A leucine on a surface loop of arsenate reductase ArsC is touched by several residues of the starting nanobody at once. Around it lie more loop residues and a helical patch with two aromatic side chains. All structures and binding effects described here come from computation, and none has been measured in a laboratory.

Target: MAKIKVLFVCSENTTRSQMAQAWLTHLCGDRFEAHSAGIHPGKEVHPFAVRVMKEVGIDLSAHRTQSVFDVYKSGAVFNYIITVCDQASAEKCPVFLGLVRQIHWDVPDPSDHGGSDQEELQAMREMRDAMRDSIEQWCLQSKDSLNHTP

Starting nanobody: QVQLVESGGGLVQAGGSLRLSCAASGRTISTYAMAWFRQAPGKEREFVAAVNSGGITKYADSVKGRFTISRDNAKNTVFLQMNSLKPEDTAVYYCAALEYDIIVAADDVKSYWGQGTQVTVSS

A model of the two together, with the target as the first chain:
Amino acid sequence: MAKIKVLFVCSENTTRSQMAQAWLTHLCGDRFEAHSAGIHPGKEVHPFAVRVMKEVGIDLSAHRTQSVFDVYKSGAVFNYIITVCDQASAEKCPVFLGLVRQIHWDVPDPSDHGGSDQEELQAMREMRDAMRDSIEQWCLQSKDSLNHTP
Amino acid sequence: QVQLVESGGGLVQAGGSLRLSCAASGRTISTYAMAWFRQAPGKEREFVAAVNSGGITKYADSVKGRFTISRDNAKNTVFLQMNSLKPEDTAVYYCAALEYDIIVAADDVKSYWGQGTQVTVSS
Repeated sequence: MAKIKVLFVCSENTTRSQMAQAWLTHLCGDRFEAHSAGIHPGKEVHPFAVRVMKEVGIDLSAHRTQSVFDVYKSGAVFNYIITVCDQASAEKCPVFLGLVRQIHWDVPDPSDHGGSDQEELQAMREMRDAMRDSIEQWCLQSKDSLNHTP
Repeated sequence: QVQLVESGGGLVQAGGSLRLSCAASGRTISTYAMAWFRQAPGKEREFVAAVNSGGITKYADSVKGRFTISRDNAKNTVFLQMNSLKPEDTAVYYCAALEYDIIVAADDVKSYWGQGTQVTVSS
């Protein structure tokens, strides 16, 4: 069966959406094809995101950032778009038109912390682990639903 | 470049109706997704309604069933019919033209914005 295509979107595609993509690939990559993009993509995956994901055996060093607008221009299609942004902090989360299932997860941007590097790394670890739990719960539910009747 | 001018705002009592218009010039809107946003004082600009070039619509939950977006490509105009208005609908309403089916309330993202029209709903 063809894999279910998922696009994770955050503002810069340097942390939250990159980790979400990596977790979905790691946990449910047999059934899901994970992608990520940003509204205003940063130059690279955040070095702290690379570090904290390496701590759990996941390598982001080859990941690149990309624009959600370039993804749309390329004609790519997805079964799900999951926005991983923080509406509570006035972050501007996109709305997508069309026949795609849209899900929103409120996820604070750990790089906006404003503290020391050690405080930012700790915030990054906490977001990494919360993201793992959300992805695992979501893809097990979707896997159970989709696997139930092949 | 697309130039957008909103009109049709005003003062109306709760329960009343208004129809907003957004006249476009410079380019035809036929290939754009068109959207309405609103901003109340002290609040962030929020999505209200959109229609893409193929006629697919989307509405914010707060306005579903009360507001209807439509487009007339021949007149290069977009409308927002607002019924059953509530004081909470008081805001400046902005029209936007978007190159893709991605709606972001940010001035610096592949979009064109009008200057807005005031809607005031009295209780």

Both chains are numbered sequentially, without an antibody numbering scheme. The leucine is the target's Leu97. Edits are always in the binder, and each mutant is compared with the baseline, the best design so far.

Q: What does Asn52Val do in CDR2?

A: Predicted affinity falls. Asn52 rests against the target's Leu97, and although valine might seem a natural partner for leucine, the mutant cannot be placed reliably. Its branched shape may fit poorly.

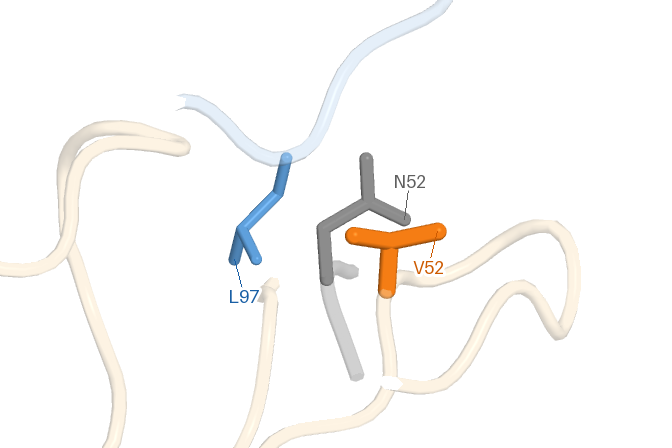
Asn52Val beside the target's Leu97, with the old side chain gray, the new one orange and target residues blue. In every panel, a dashed line is a polar contact in that particular model; some don't hold up in repeat predictions, and the text doesn't count them.

Q: How does Tyr100Asp fare in CDR3?

A: It lowers predicted affinity. Tyr100 lies against the target's helical Phe69 and Lys73, whereas the mutant's binding position is uncertain. A small, charged aspartate probably cannot replace a broad ring here.

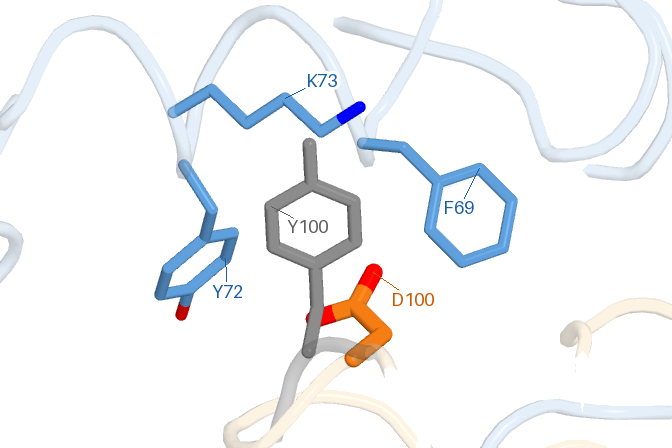
Tyr100Asp with the target's Phe69, Tyr72 and Lys73.

Q: What follows from Lys58Asn/Ile103Leu?

A: Predicted affinity falls sharply. Lys58 in CDR2 and Ile103 in CDR3 both touch the target's Val95 and Leu97. Lys58 also hydrogen-bonds to the target's Gln102, and Ile103 pairs backbones with Val95. The mutant has no dependable model, and either edit could be responsible.

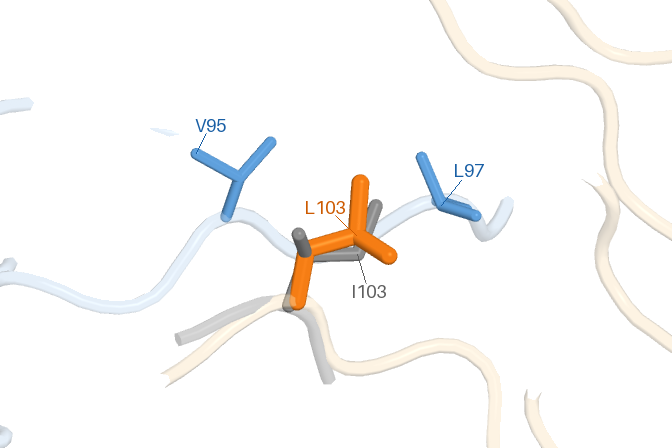
Ile103Leu with the target's Val95 and Leu97.

Q: What about Gly54Arg/Ile56Tyr/Ile103Val/Ala106Gly?

A: Predicted affinity rises, and this becomes the baseline. The larger Tyr56 extends its contact from the target's Gly98 to Leu99. Val103 leaves the target's Leu97 but keeps the backbone pairing with Val95. Gly106 gains a backbone hydrogen bond to the target's Lys92, and the binder's Asp107 gains a bond to the target's His40. Position 54 makes no lasting contact either way. The edits share the credit.

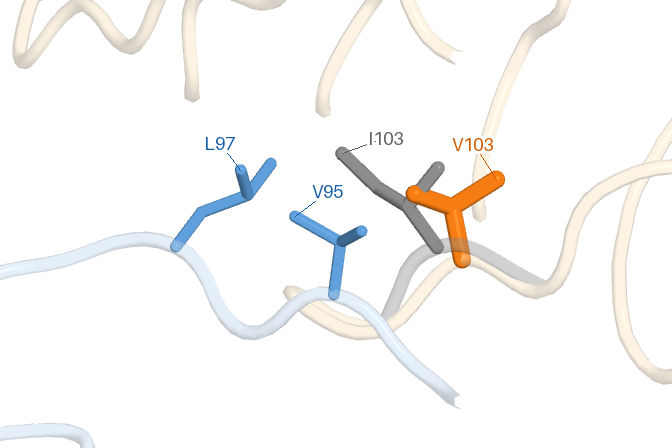
Ile103Val with the target's Val95 and Leu97.

Q: What happens with Val103Ile/Ala105Ser?

A: Predicted affinity drops steeply. Ile103 keeps its backbone pairing but shifts its side-chain contact from the target's Val95 to Leu97. Position 105 still only grazes the target's Lys92. The binder's Lys58, Gly106 and Asp107 each lose a hydrogen bond, suggesting a wider disturbance.

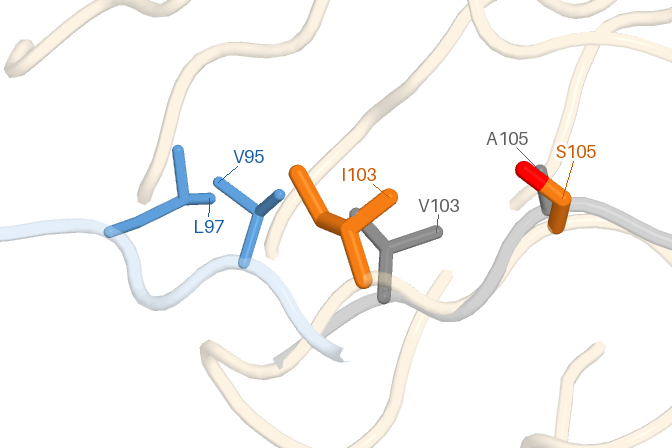
Val103Ile/Ala105Ser, with the target's Val95 and Leu97 drawn.

Q: And Val103Ile alone?

A: Predicted affinity falls, though less than with the pair. Again the side chain trades the target's Val95 for Leu97. In this baseline, the extra carbon may prevent a snug fit against Val95.

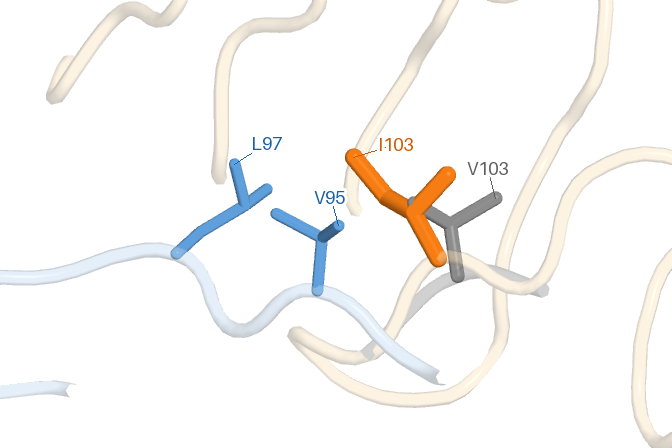
Val103Ile with the target's Val95 and Leu97.

Q: How does Ala50Val/Tyr56Leu/Val109Pro/Lys110Arg fare?

A: The predicted loss of affinity is large. In the baseline, Ala50 and Tyr56 cover the target's Leu97 to Leu99, while Val109 and Lys110 meet its Phe69, and Val109 also its His40. The mutant's placement is unresolved. Proline could distort CDR3, but no edit is isolated.

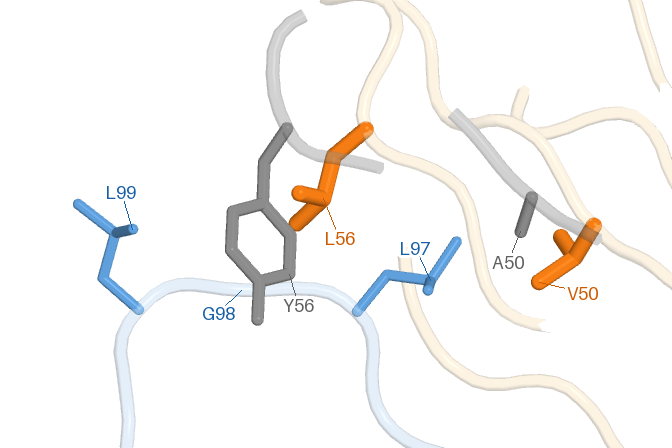
Tyr56Leu and Ala50Val with the target's Leu97, Gly98 and Leu99.

Q: What does Ala105Ser do by itself?

A: Predicted affinity falls. Serine, like alanine, only brushes the target's Lys92, yet the binder's Val104 and Gly106 lose their contacts with that lysine, and Val103 moves from the target's Val95 to Leu97. The hydroxyl may alter how the loop sits.

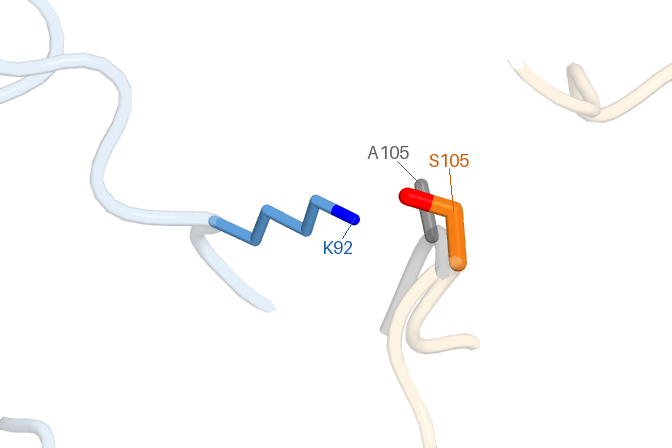
Ala105Ser beside the target's Lys92.

Q: What is the effect of Asp101Ala in CDR3?

A: Predicted affinity falls a long way. Asp101 touches the target's Leu97 and pairs backbones with it. Alanine could make the same backbone bond, yet no convincing complex emerges, so the aspartate side chain may help shape the loop.

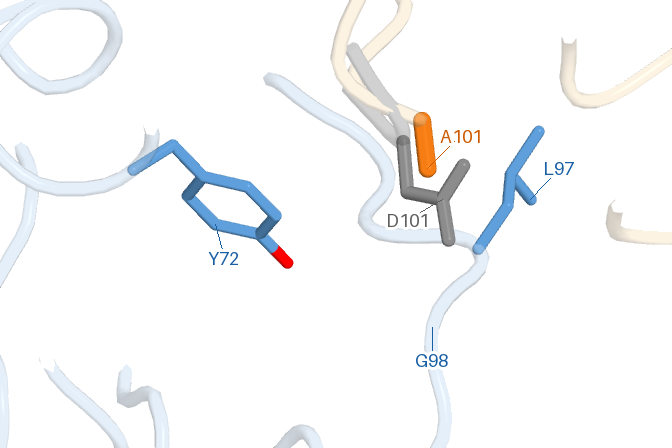
Asp101Ala with the target's Tyr72, Leu97 and Gly98.

Q: What comes of Lys58Glu/Ala105Ser?

A: Predicted affinity goes down. Glu58 still touches the target's Val95 and Leu97 but cannot donate lysine's hydrogen bonds to Gln102 and the Phe96 backbone. Ser105 again just skims the target's Lys92. Since Ala105Ser alone also lowers predicted affinity, the charge reversal's share is unclear.

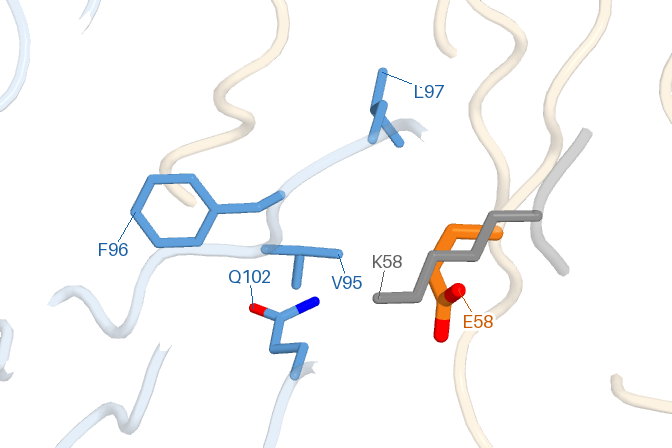
Lys58Glu with the target's Val95, Phe96, Leu97 and Gln102.

Q: What about Tyr56Arg/Leu98Ile/Asp101Tyr/Val109Gln?

A: Predicted affinity plunges. The edits replace Tyr56 at the target's Gly98 and Leu99, Asp101 and the marginal Leu98 at its Leu97, and Val109 at its His40 and Phe69. With no trustworthy model of the mutant, the cause cannot be narrowed down.

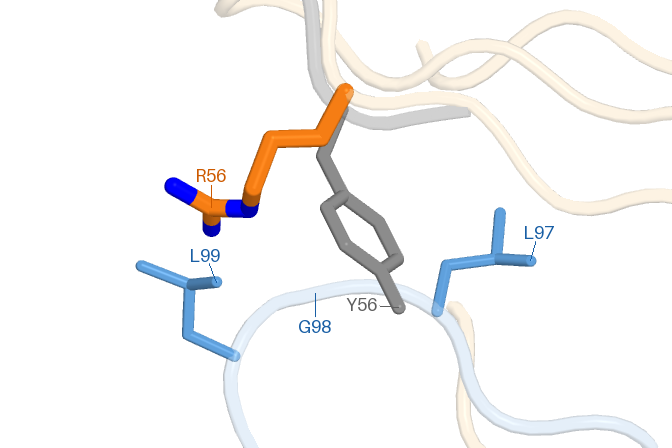
Tyr56Arg, laid onto the earlier design's pose, with the target's Leu97, Gly98 and Leu99.

Q: How does Asp107Glu fare in CDR3?

A: It brings a large fall in predicted affinity. Glutamate keeps the hydrogen bond to the target's His40 but no longer nestles against it. The binder's Val109 also leaves His40, and Gly106 loses its bond to the target's Lys92. The longer side chain may push this stretch away.

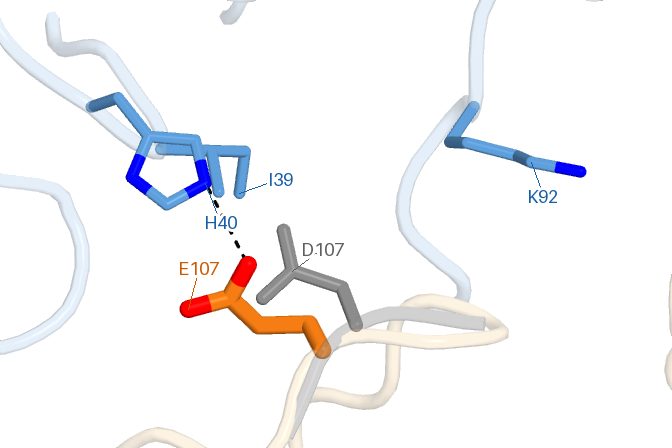
Asp107Glu with the target's Ile39, His40 and Lys92.

Q: What does Tyr100Glu do?

A: Predicted affinity falls markedly. Tyr100 spans the target's Phe69, Tyr72 and Lys73, while glutamate reaches only Phe69 and forms no salt bridge with the lysine. As with aspartate, an acid seems a poor substitute for a ring.

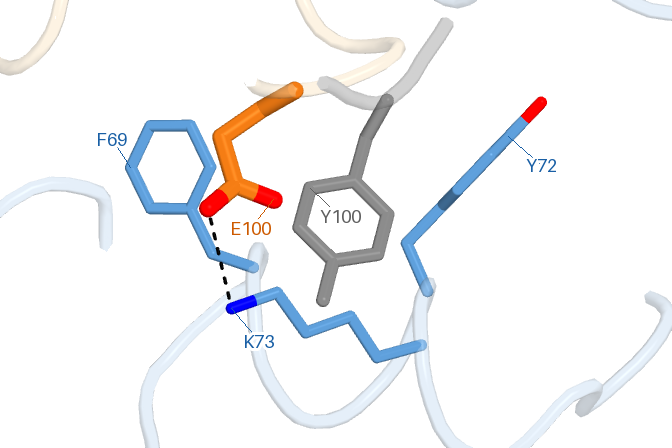
Tyr100Glu with the target's Phe69, Tyr72 and Lys73.

Q: What happens with Val104Tyr in CDR3?

A: Predicted affinity rises, giving a new baseline. Tyrosine keeps valine's contacts with the target's Ile39, Lys92 and Pro94 and adds Cys93. The binder's framework Glu44 gains a salt bridge to Lys92. Together these apparently outweigh the hydrogen bonds lost at the binder's Gly106 and Asp107.

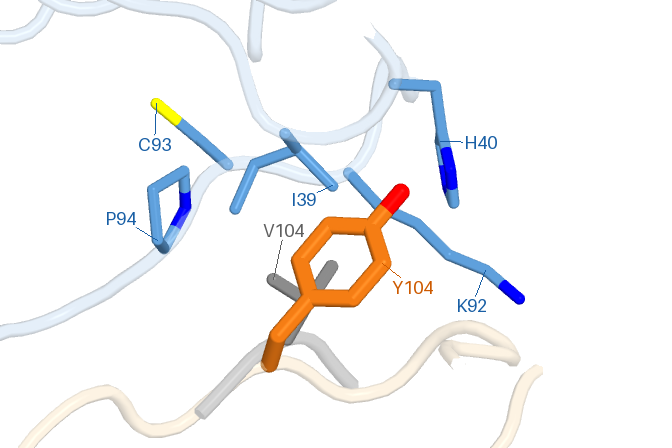
Val104Tyr with the target's Ile39, His40, Lys92, Cys93 and Pro94.

Q: What follows from Tyr100Phe/Val103Ile?

A: Predicted affinity climbs, and both edits are carried forward. In the Tyr104 baseline, Tyr100 touches only the target's Tyr72 and Lys73, and phenylalanine adds Phe69. The binder's Val109 regains the target's His40 and Phe69. Ile103, like the valine it replaces, now touches both Val95 and Leu97 of the target. Its earlier cost may depend on its neighbours, or Phe100 may offset it.

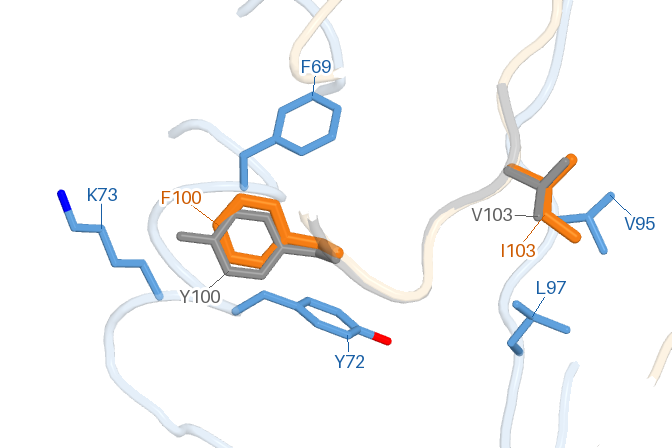
Tyr100Phe/Val103Ile with the target's Phe69, Tyr72, Lys73, Val95 and Leu97.

Q: How does Ala33Val/Ala50Pro/Asn52Phe/Tyr104Ile fare?

A: Predicted affinity falls heavily. Ala50 and Asn52 touch the target's Leu97, and Ala33 in CDR1 grazes it, so enlarging all three may crowd it. Ile104 also removes the ring lying against the target's Ile39, Lys92 and Pro94. The mutant's position is too uncertain to separate these effects.

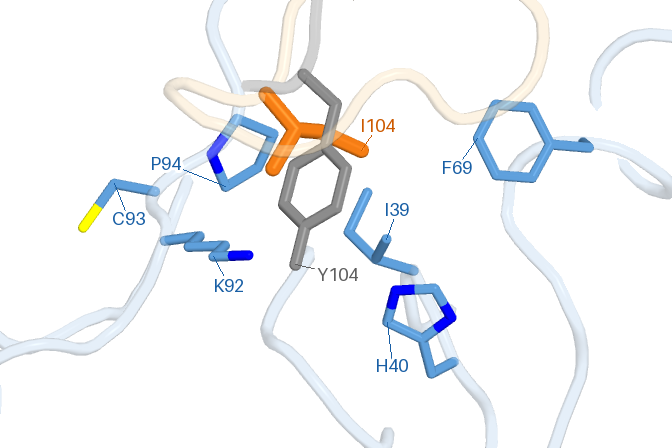
Tyr104Ile with the target's Ile39, His40, Phe69, Lys92, Cys93 and Pro94.

Q: What about Tyr56Asn/Phe100Ser/Asp101Ser/Tyr104Ser?

A: Predicted affinity is far lower. Small polar residues replace the rings against the target's Leu99, Phe69 and Pro94, along with the aspartate at its Leu97. No reliable arrangement is found, plausibly because so much contact surface disappears.

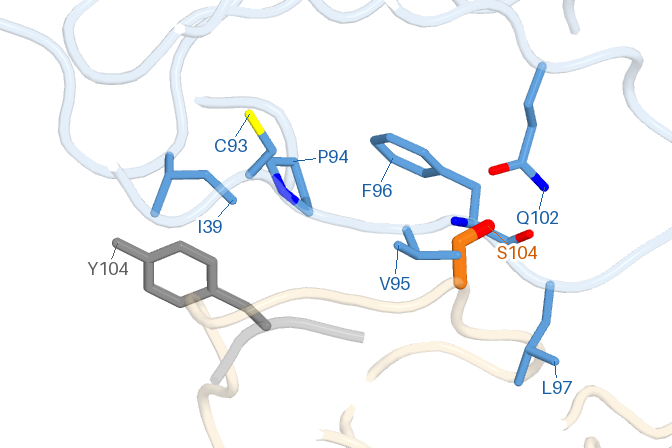
Tyr104Ser, laid onto the earlier design's pose, with the target's Ile39, Cys93 through Leu97, and Gln102.

Q: What does Tyr104Phe do?

A: Predicted affinity falls sharply. Phenylalanine still touches the target's Ile39, Lys92 and Pro94, plus Cys93, but the binder's Glu44 loses its salt bridge and Tyr56 leaves the target's Leu97. The hydroxyl may help organize the surroundings of Lys92, though the contacts do not show how.

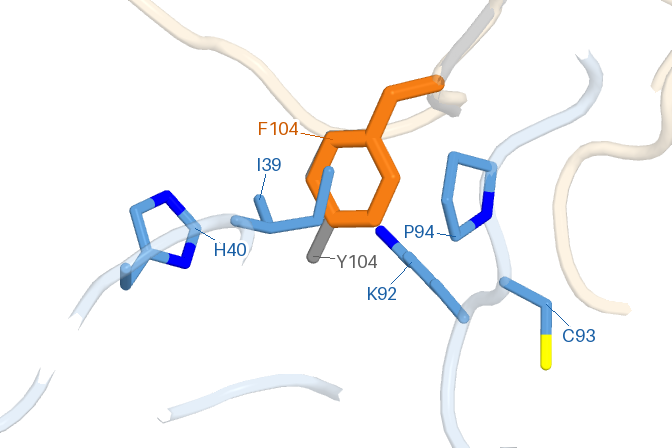
Tyr104Phe with the target's Ile39, His40, Lys92, Cys93 and Pro94.

The best design overall carries Gly54Arg/Ile56Tyr/Tyr100Phe/Val104Tyr/Ala106Gly, with position 103 back at isoleucine. Its predicted affinity is far above that of the start, and its interface is modelled with confidence.

Final nanobody: QVQLVESGGGLVQAGGSLRLSCAASGRTISTYAMAWFRQAPGKEREFVAAVNSRGYTKYADSVKGRFTISRDNAKNTVFLQMNSLKPEDTAVYYCAALEFDIIYAGDDVKSYWGQGTQVTVSS

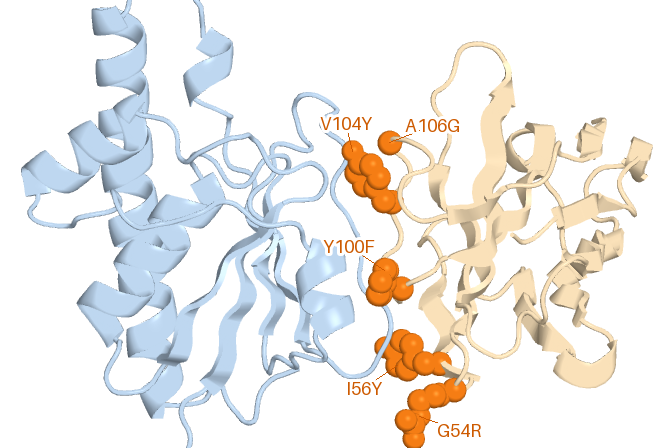
The final complex, with the target pale blue, the binder pale orange and side chains that differ from the start as orange spheres.

The predictions favor a binder whose CDR3 pairs backbones with the target's Leu97 and Val95, through Asp101 and a branched aliphatic residue at 103. Between them, the binder's Ile102 meets the target's Val68, Phe69, Tyr72 and Phe96, though it is never varied. Position 100 suits an aromatic ring against the helical patch. Position 104 suits tyrosine specifically, accompanied by the binder's Glu44 bridging to the target's Lys92. The short Asp107 suits the target's His40. In CDR2, the favored designs keep compact Ala50 and Asn52, along with Tyr56 and Lys58, beside the target's loop from Val95 to Leu99.

The predictions disfavor acids at binder position 100, valine at 52, alanine at 101 and serine at 105. Even lengthening Asp107 or removing the Tyr104 hydroxyl carries a large predicted cost, so an edit that preserves its own main contact can still weaken those around it.